Client: The target is a pyocin knob domain-containing protein from Sellimonas, possibly just one domain of it: MYGGTEIPKNSDMNSYNKFGNYYCPTNSAALTLKNAPFTEAFTMTVEAAAGIPDKYQGQIYRRLGDGAIAYRYYSNDGSRWLDYVYFVGKSSLTN

The starting binder is a nanobody: QVQLQESGGGLVQAGGSLRLSCAAAGRTSSLYLIGWFRQAPGKEREFVGTMVLSNGTTYYADSVKGRFIISRDNAKNTVYLQMNSLKPEDTAVYYCAANSSPLGALYNAKYWGQGTQVTVSS

The predicted pose of the binder on its target:
């Protein structure tokens, strides 16, 4: 069984710049996070921009409840995360 | 466009109870969440609990689950934090925060109150 790395409660999503798969399993955990794109549970992947190691890391988030997607890249000059871009997903809600 | 005002803080003995209020004024019909944070001296501000206003669903940090209860009075645009079985580690300034959307982090909420001090003595 494959699993991602659980994001600890109270984490800052600006610190997640290492390549990998991550998850925030509950809404209560998501609510503790700084700089997250959602107040609800999600999965997240950190990816590298093609061909440029240690720069241009991207974060892609998938919200568990309805499949909404949020995406951002670290800036070209290496100084900050760019603003999130949001895409509305279509999925059935369980609650 | 929304103003939040906390009240109800004070000094209380360990094991005691206290109820905080967060009164919302202004364009409150646009709010999605109202929640509570706290900050102890020398520590980072931490999430305590929140209510989704459309359906009344509540969420709590693990450290307070079972002891703290969030409720509301829609007629007064007020959300309450009932704090029971208080412990010295609950000592902090308590902040009310609100956001108009499930997007973004509640830590980055647009609206914040001024804070109210809660001190739990042993």
């Amino acid at each position: 069984m494959y699993g991602g790395t659980e994001i600890p409660k109270n984490s800052d999503m600006n610190s997640y710049n290492k390549f990998g798969n991550y998850y925030c399993p509950t809404n209560s955990a998501a609510l503790t996070l700084k700089n997250a794109p959602f107040t609800e549970a999600f999965t997240m992947t950190v990816e590298a921009a093609a061909g440029i190691p240690d720069k241009y890391q991207g974060q892609i988030y998938r919200r568990l409840g309805d499949g909404a997607i949020a995406y951002r890249y670290y800036s070209n000059d290496g100084s900050r995360w760019l603003d999130y871009v949001y895409f509305v997903g279509k999925s059935s809600l369980t609650n | 466009q929304v103003q939040l005002q906390e009240s109800g803080g004070g000094l209380v003995q360990a094991g005691g109870s206290l109820r905080l209020s967060c009164a919302a004024a202004g364009r409150t019909s646009s709010l999605y969440l109202i929640g509570w944070f706290r900050q102890a001296p020398g520590k980072e501000r931490e999430f305590v609990g929140t209510m989704v206003l459309s359906n009344g669903t509540t969420y709590y940090a693990d450290s307070v689950k079972g002891r703290f209860i969030i409720s509301r009075d829609n007629a007064k645009n007020t959300v309450y934090l009932q704090m029971n079985s208080l412990k010295p580690e609950d000592t902090a300034v308590y902040y009310c925060a609100a956001n108009s959307s499930p997007l973004g982090a509640l830590y980055n909420a647009k609206y914040w109150g001024q804070g109210t001090q809660v001190t739990v003595s042993s």

How does it sit?

Consultant: All structures and binding effects here are computed, not measured, and numbering is sequential along each chain, not by an antibody scheme. The binder's CDR3 runs along a target loop, with P102, G104 and A105 making backbone hydrogen bonds to target T39, P37 and A36. Binder F47, T50, Y59 and L106 gather around L31 on a target helix. Framework residues E44 and D62 form salt bridges with target K34 and K9.

Client: Take each candidate against the incumbent, the best design so far. What does L103V do in CDR3?

Consultant: It ranks lower. Leucine packs against target F38 and Y86, whereas valine yields no reliable pose. The shorter, branched side chain may not reach those rings.

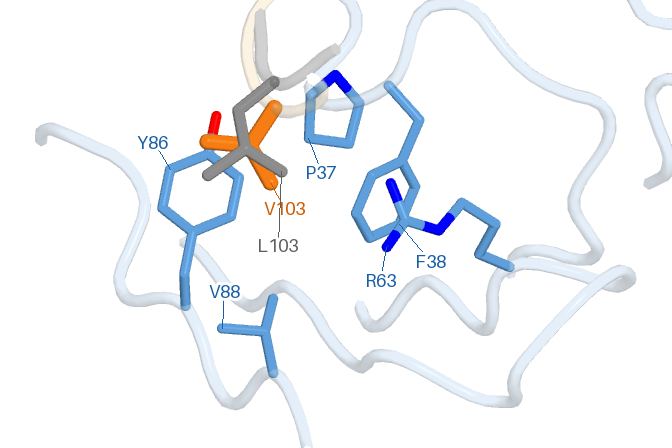
L103V near target F38 and Y86, with the old side chain gray, the new one orange and target residues blue. Throughout, dashed lines are the polar contacts of just the one model drawn; the text follows the consensus of the predictions, so the two can differ.

Client: And G104P with L106I, both in CDR3?

Consultant: Predicted binding is reduced. The model cannot place this candidate confidently. G104 hydrogen-bonds to the backbone of target P37, and L106 rests on target L31. Proline lacks an amide hydrogen and restricts the backbone, but either substitution could be responsible.

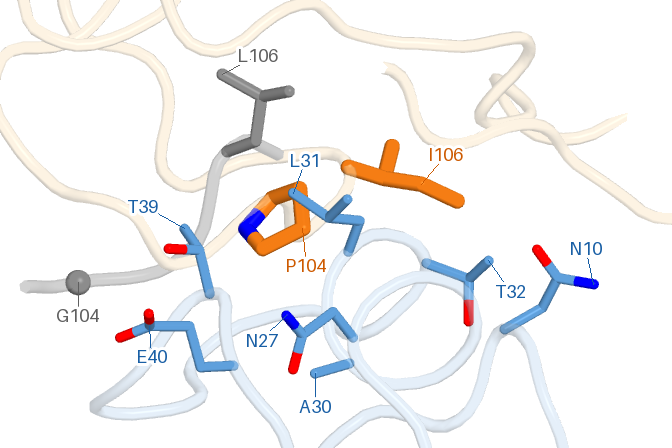
G104P and L106I overlaid on the earlier design's pose, near target L31, T32 and T39.

Client: What about S100E with A105S, in the same loop?

Consultant: The pair is predicted to strengthen binding and becomes the incumbent. Position 100 makes no lasting target contact before or after. S105 keeps alanine's backbone bond to target A36 and adds a hydrogen bond to the backbone of target L33. A small hydroxyl plausibly suits this exposed backbone, though neither substitution is assessed alone.

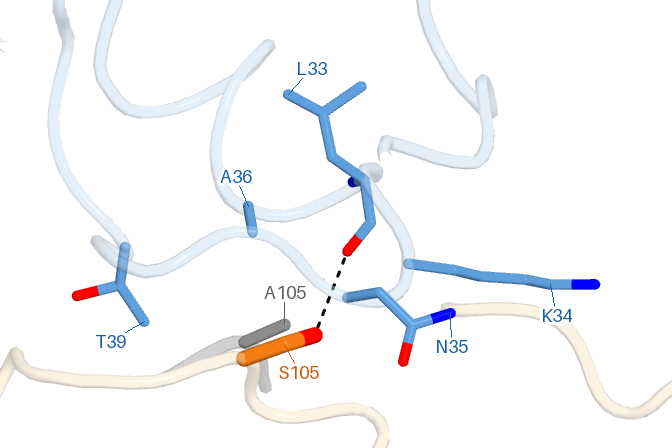
A105S beside target L33, N35 and A36.

Client: How does N108L fare, further along CDR3?

Consultant: It ranks far lower. In the incumbent, N108 only grazes target N35, yet leucine leaves the pose uncertain. Polarity may matter here, but so faint a contact hardly explains the drop.

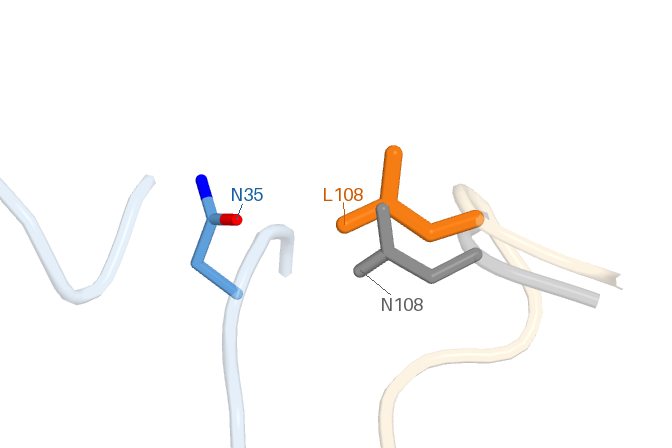
N108L beside target N35.

Client: And L106F?

Consultant: Predicted binding is improved, so F106 is carried forward. The incumbent's leucine merely brushes target T39, while phenylalanine packs against target L31. The larger ring probably reaches that hydrophobic side chain more fully.

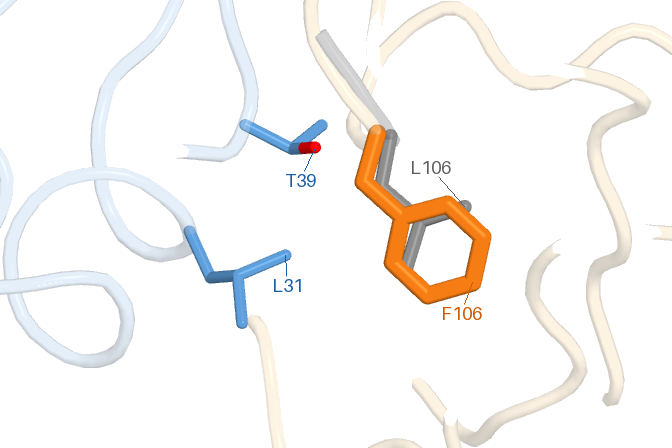
L106F with target L31 and T39.

Client: Suppose T50V in CDR2 comes with S105R.

Consultant: The predicted effect is strongly negative. T50 lies against target L31, and S105 nestles among target L33, N35 and A36, but no dependable pose emerges for the pair. Valine is about threonine's size, so crowding by arginine is my suspicion, without proof.

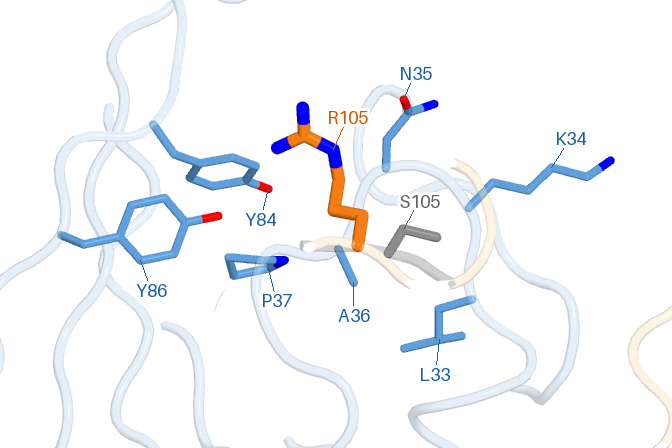
S105R near target L33, N35 and A36.

Client: What of the binder's own L33, in CDR1, as L33V together with G104K?

Consultant: That candidate ranks much lower. Binder L33 packs on target T39, and G104 now bonds through its backbone to both target P37 and Y86. The new pose is unresolved. Valine may fall short, lysine may not fit, or both.

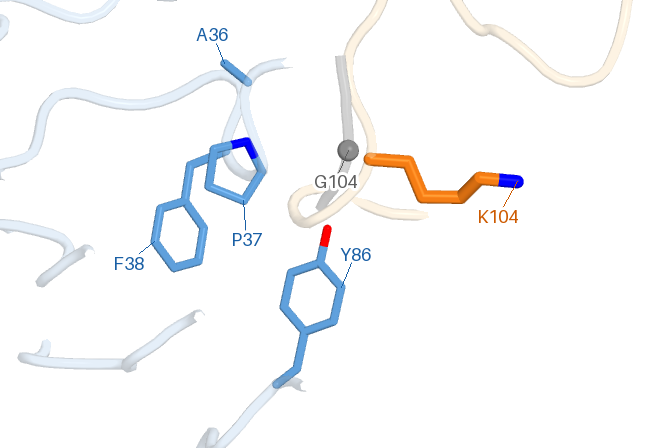
G104K superimposed on the earlier design's pose, near target P37, F38 and Y86.

Client: What happens with L103N?

Consultant: Predicted binding is essentially unchanged, and the incumbent stays. Asparagine gives up packing on target F38, keeps target Y86 and hydrogen-bonds to target R63. Binder Y32 also gains a hydrogen bond to target E40. The polar gains seem to offset the lost packing.

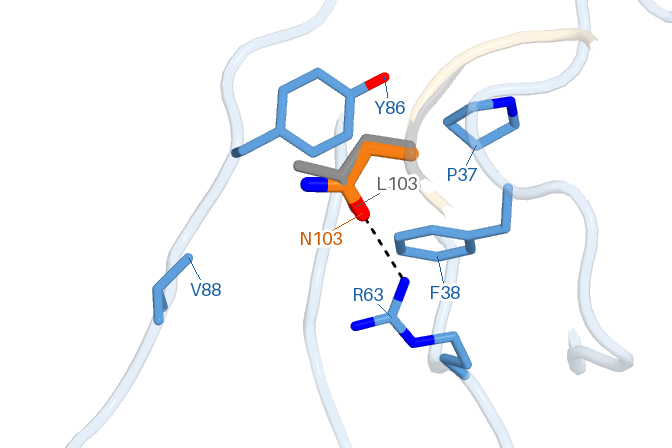
L103N among target F38, R63 and Y86.

Client: And G104Y with Y107S, both in CDR3?

Consultant: Together they are predicted to be very damaging. Y104 keeps the backbone bond to target P37 but loses the one to target Y86. Binder Y107 covers target T32, L33 and K34, while serine reaches only K34. New hydrogen bonds from binder L103 to target Y86 and binder N108 to target N35 evidently do not compensate. Either substitution could account for the loss.

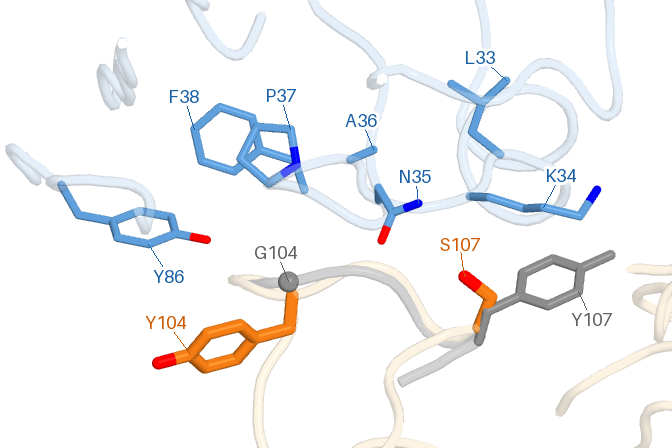
G104Y and Y107S near target L33, K34, P37 and Y86.

Client: How about F106V?

Consultant: It is predicted to weaken binding sharply. Phenylalanine's packing on target L31 dwindles to glancing contacts with L31 and T39, and binder L33 loses its contact with target T39. Valine seems too small for this space.

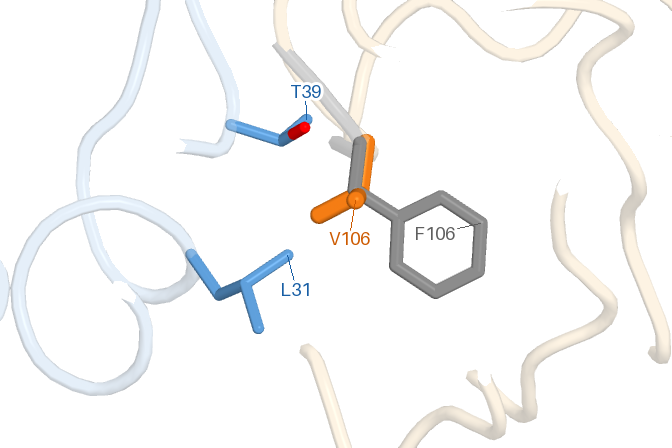
F106V between target L31 and T39.

Client: What does L103M with S105L give?

Consultant: A far lower rank. L103 leans on target F38 and Y86, and S105 bonds to the backbone of target L33 and A36; with both replaced, no trustworthy pose remains. Leucine at 105 adds bulk and removes a hydroxyl, but methionine's share is unknown.

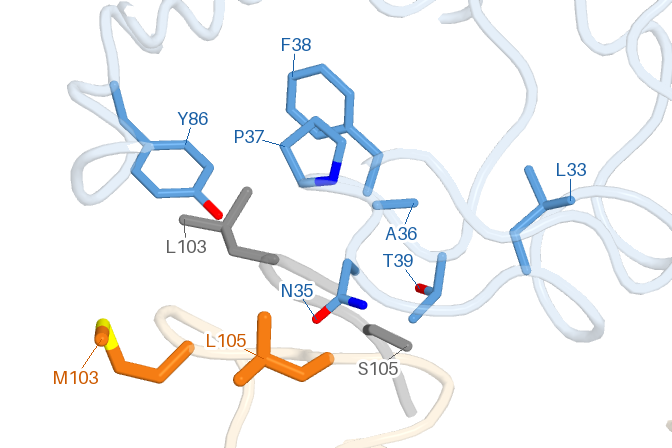
L103M and S105L laid over the earlier design's pose, near target L33, A36, F38 and Y86.

Client: And L33K in the binder's CDR1?

Consultant: Predicted binding is greatly reduced. Lysine swaps packing on target T39 for a hydrogen bond to it. Meanwhile binder P102 loses both its hydrogen bonds to T39, and binder Y59 loses contact with target S28. The charged side chain may disturb the pairing between the loops, so an added bond need not be a gain.

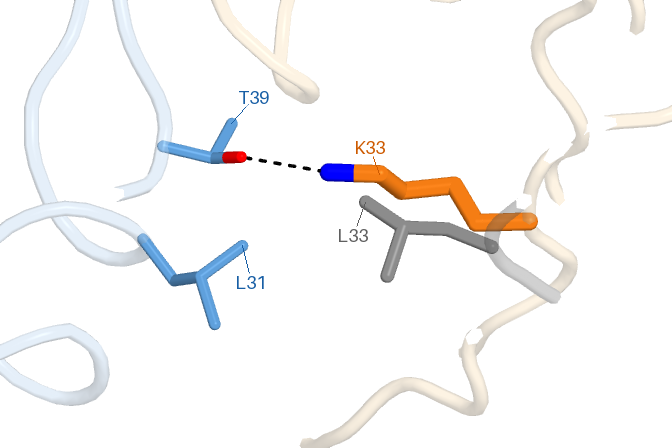
L33K near target L31 and T39.

Client: What about G104L alone?

Consultant: The predicted effect is negative. The backbone bond to target P37 survives, but the one to target Y86 now comes from binder L103. Binder P102 loses a hydrogen bond to target T39, and binder F106 comes off target L31. Adding a side chain apparently shifts the neighbouring residues.

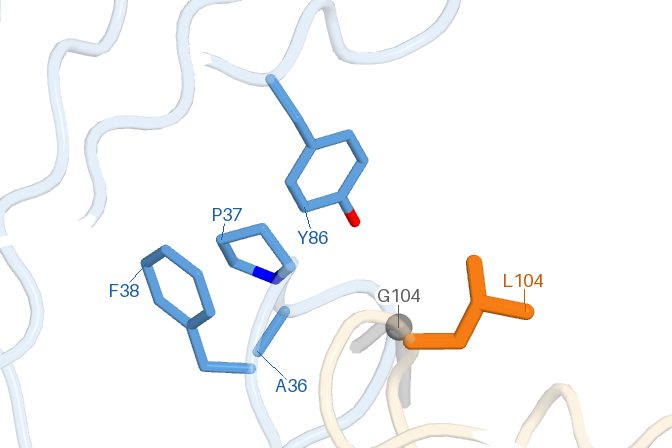
G104L beside target P37, F38 and Y86.

Client: And N108H?

Consultant: It is predicted to be tolerated, ranking about level, so N108 stays. Histidine packs against and hydrogen-bonds to target N35, which asparagine scarcely reaches. Considering leucine's result, polarity may matter more here than extra contact.

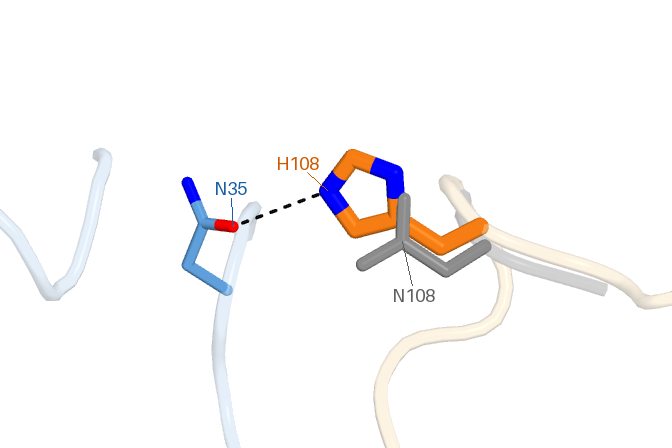
N108H next to target N35.

Client: How does L33M in the binder compare?

Consultant: It ranks higher and becomes the incumbent. Leucine packs on target T39, whereas methionine joins the cluster around target L31. Its flexible chain probably offers reach without lysine's charge.

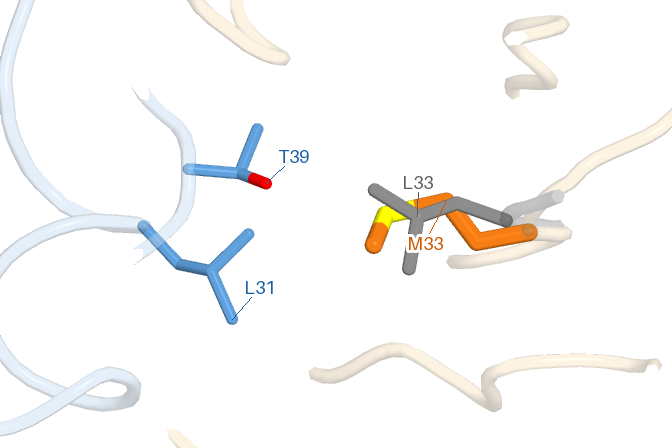
L33M with target L31 and T39.

Client: What about P102H with S105L, in CDR3?

Consultant: They are predicted to weaken binding greatly. The backbone of P102 holds target T39, and S105 bonds to target L33 and A36, but this candidate has no clear placement. S105L appears in an earlier steep drop too, which makes it suspect, though losing proline's rigidity could also matter.

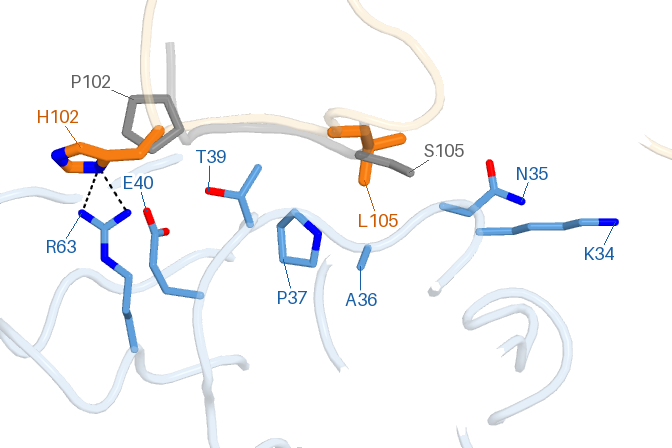
P102H and S105L near target N35, A36 and T39.

Client: And G104L with F106Y?

Consultant: The pair ranks far lower. The incumbent's G104 bonds to target P37, T39 and Y86, and F106 packs on target L31; the candidate's pose is uncertain. G104L alone ranks lower against an earlier incumbent, so it probably contributes. The cost of tyrosine's hydroxyl is not isolated.

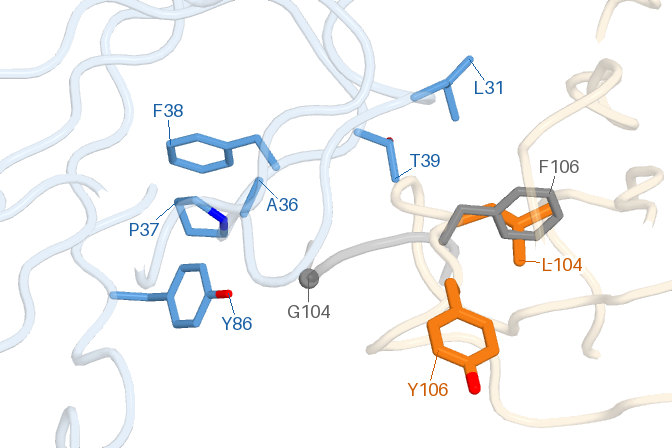
G104L and F106Y placed on the earlier design's pose, near target L31, P37, T39 and Y86.

Client: What does F106V do with M33 present?

Consultant: The predicted effect is again strongly negative. Valine still packs on target L31, but binder F47 and Y107 both lose target T32. The ring may support the surrounding packing as well as making its own contact.

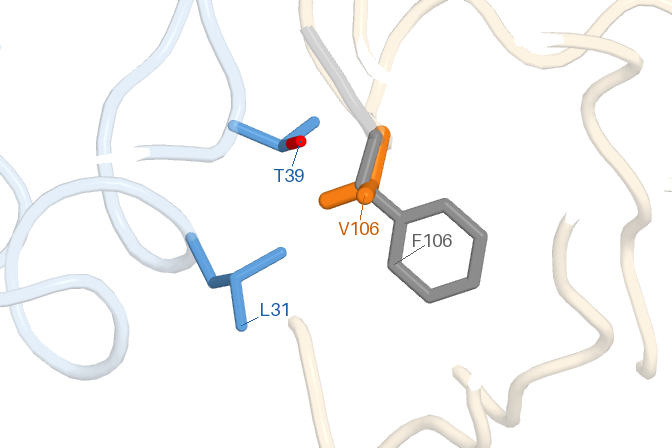
F106V in the M33 design, near target L31 and T39.

Client: Which design comes out best?

Consultant: The one carrying L33M, S100E, A105S and L106F, which ranks far higher than the start and has a confidently predicted interface: QVQLQESGGGLVQAGGSLRLSCAAAGRTSSLYMIGWFRQAPGKEREFVGTMVLSNGTTYYADSVKGRFIISRDNAKNTVYLQMNSLKPEDTAVYYCAANESPLGSFYNAKYWGQGTQVTVSS

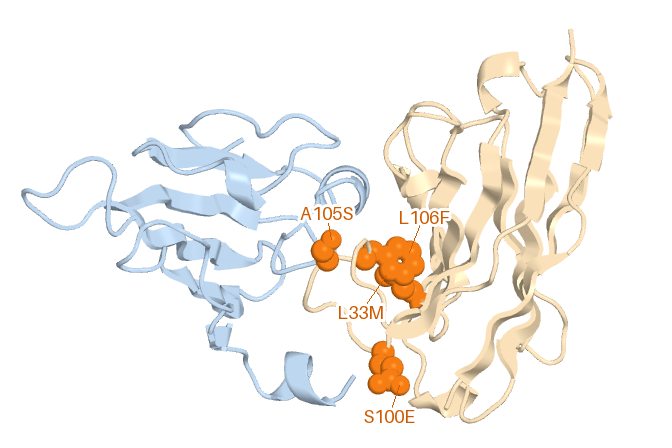
The final complex, with the target pale blue, the binder pale orange and side chains that differ from the start as orange spheres.

Client: So what does this target want from a binder?

Consultant: The predictions favor hydrophobic packing around target L31, with methionine at binder position 33 and phenylalanine at 106, alongside F47, T50 and Y59. They also favor backbone pairing with target A36, P37 and T39, carried by P102, glycine at 104 and a small residue at 105, where serine arrives together with E100. Binder position 103 accepts leucine or asparagine against target Y86, and 108 accepts asparagine or histidine near target N35.

Binder Y107 over target T32 to K34 and the E44 and D62 salt bridges persist, though their individual worth is untested. The predictions disfavor lysine at binder position 33, valine at 103 or 106, leucine at 108 and bulk at 104. Large residues at 105 also look risky, on the evidence of paired substitutions only.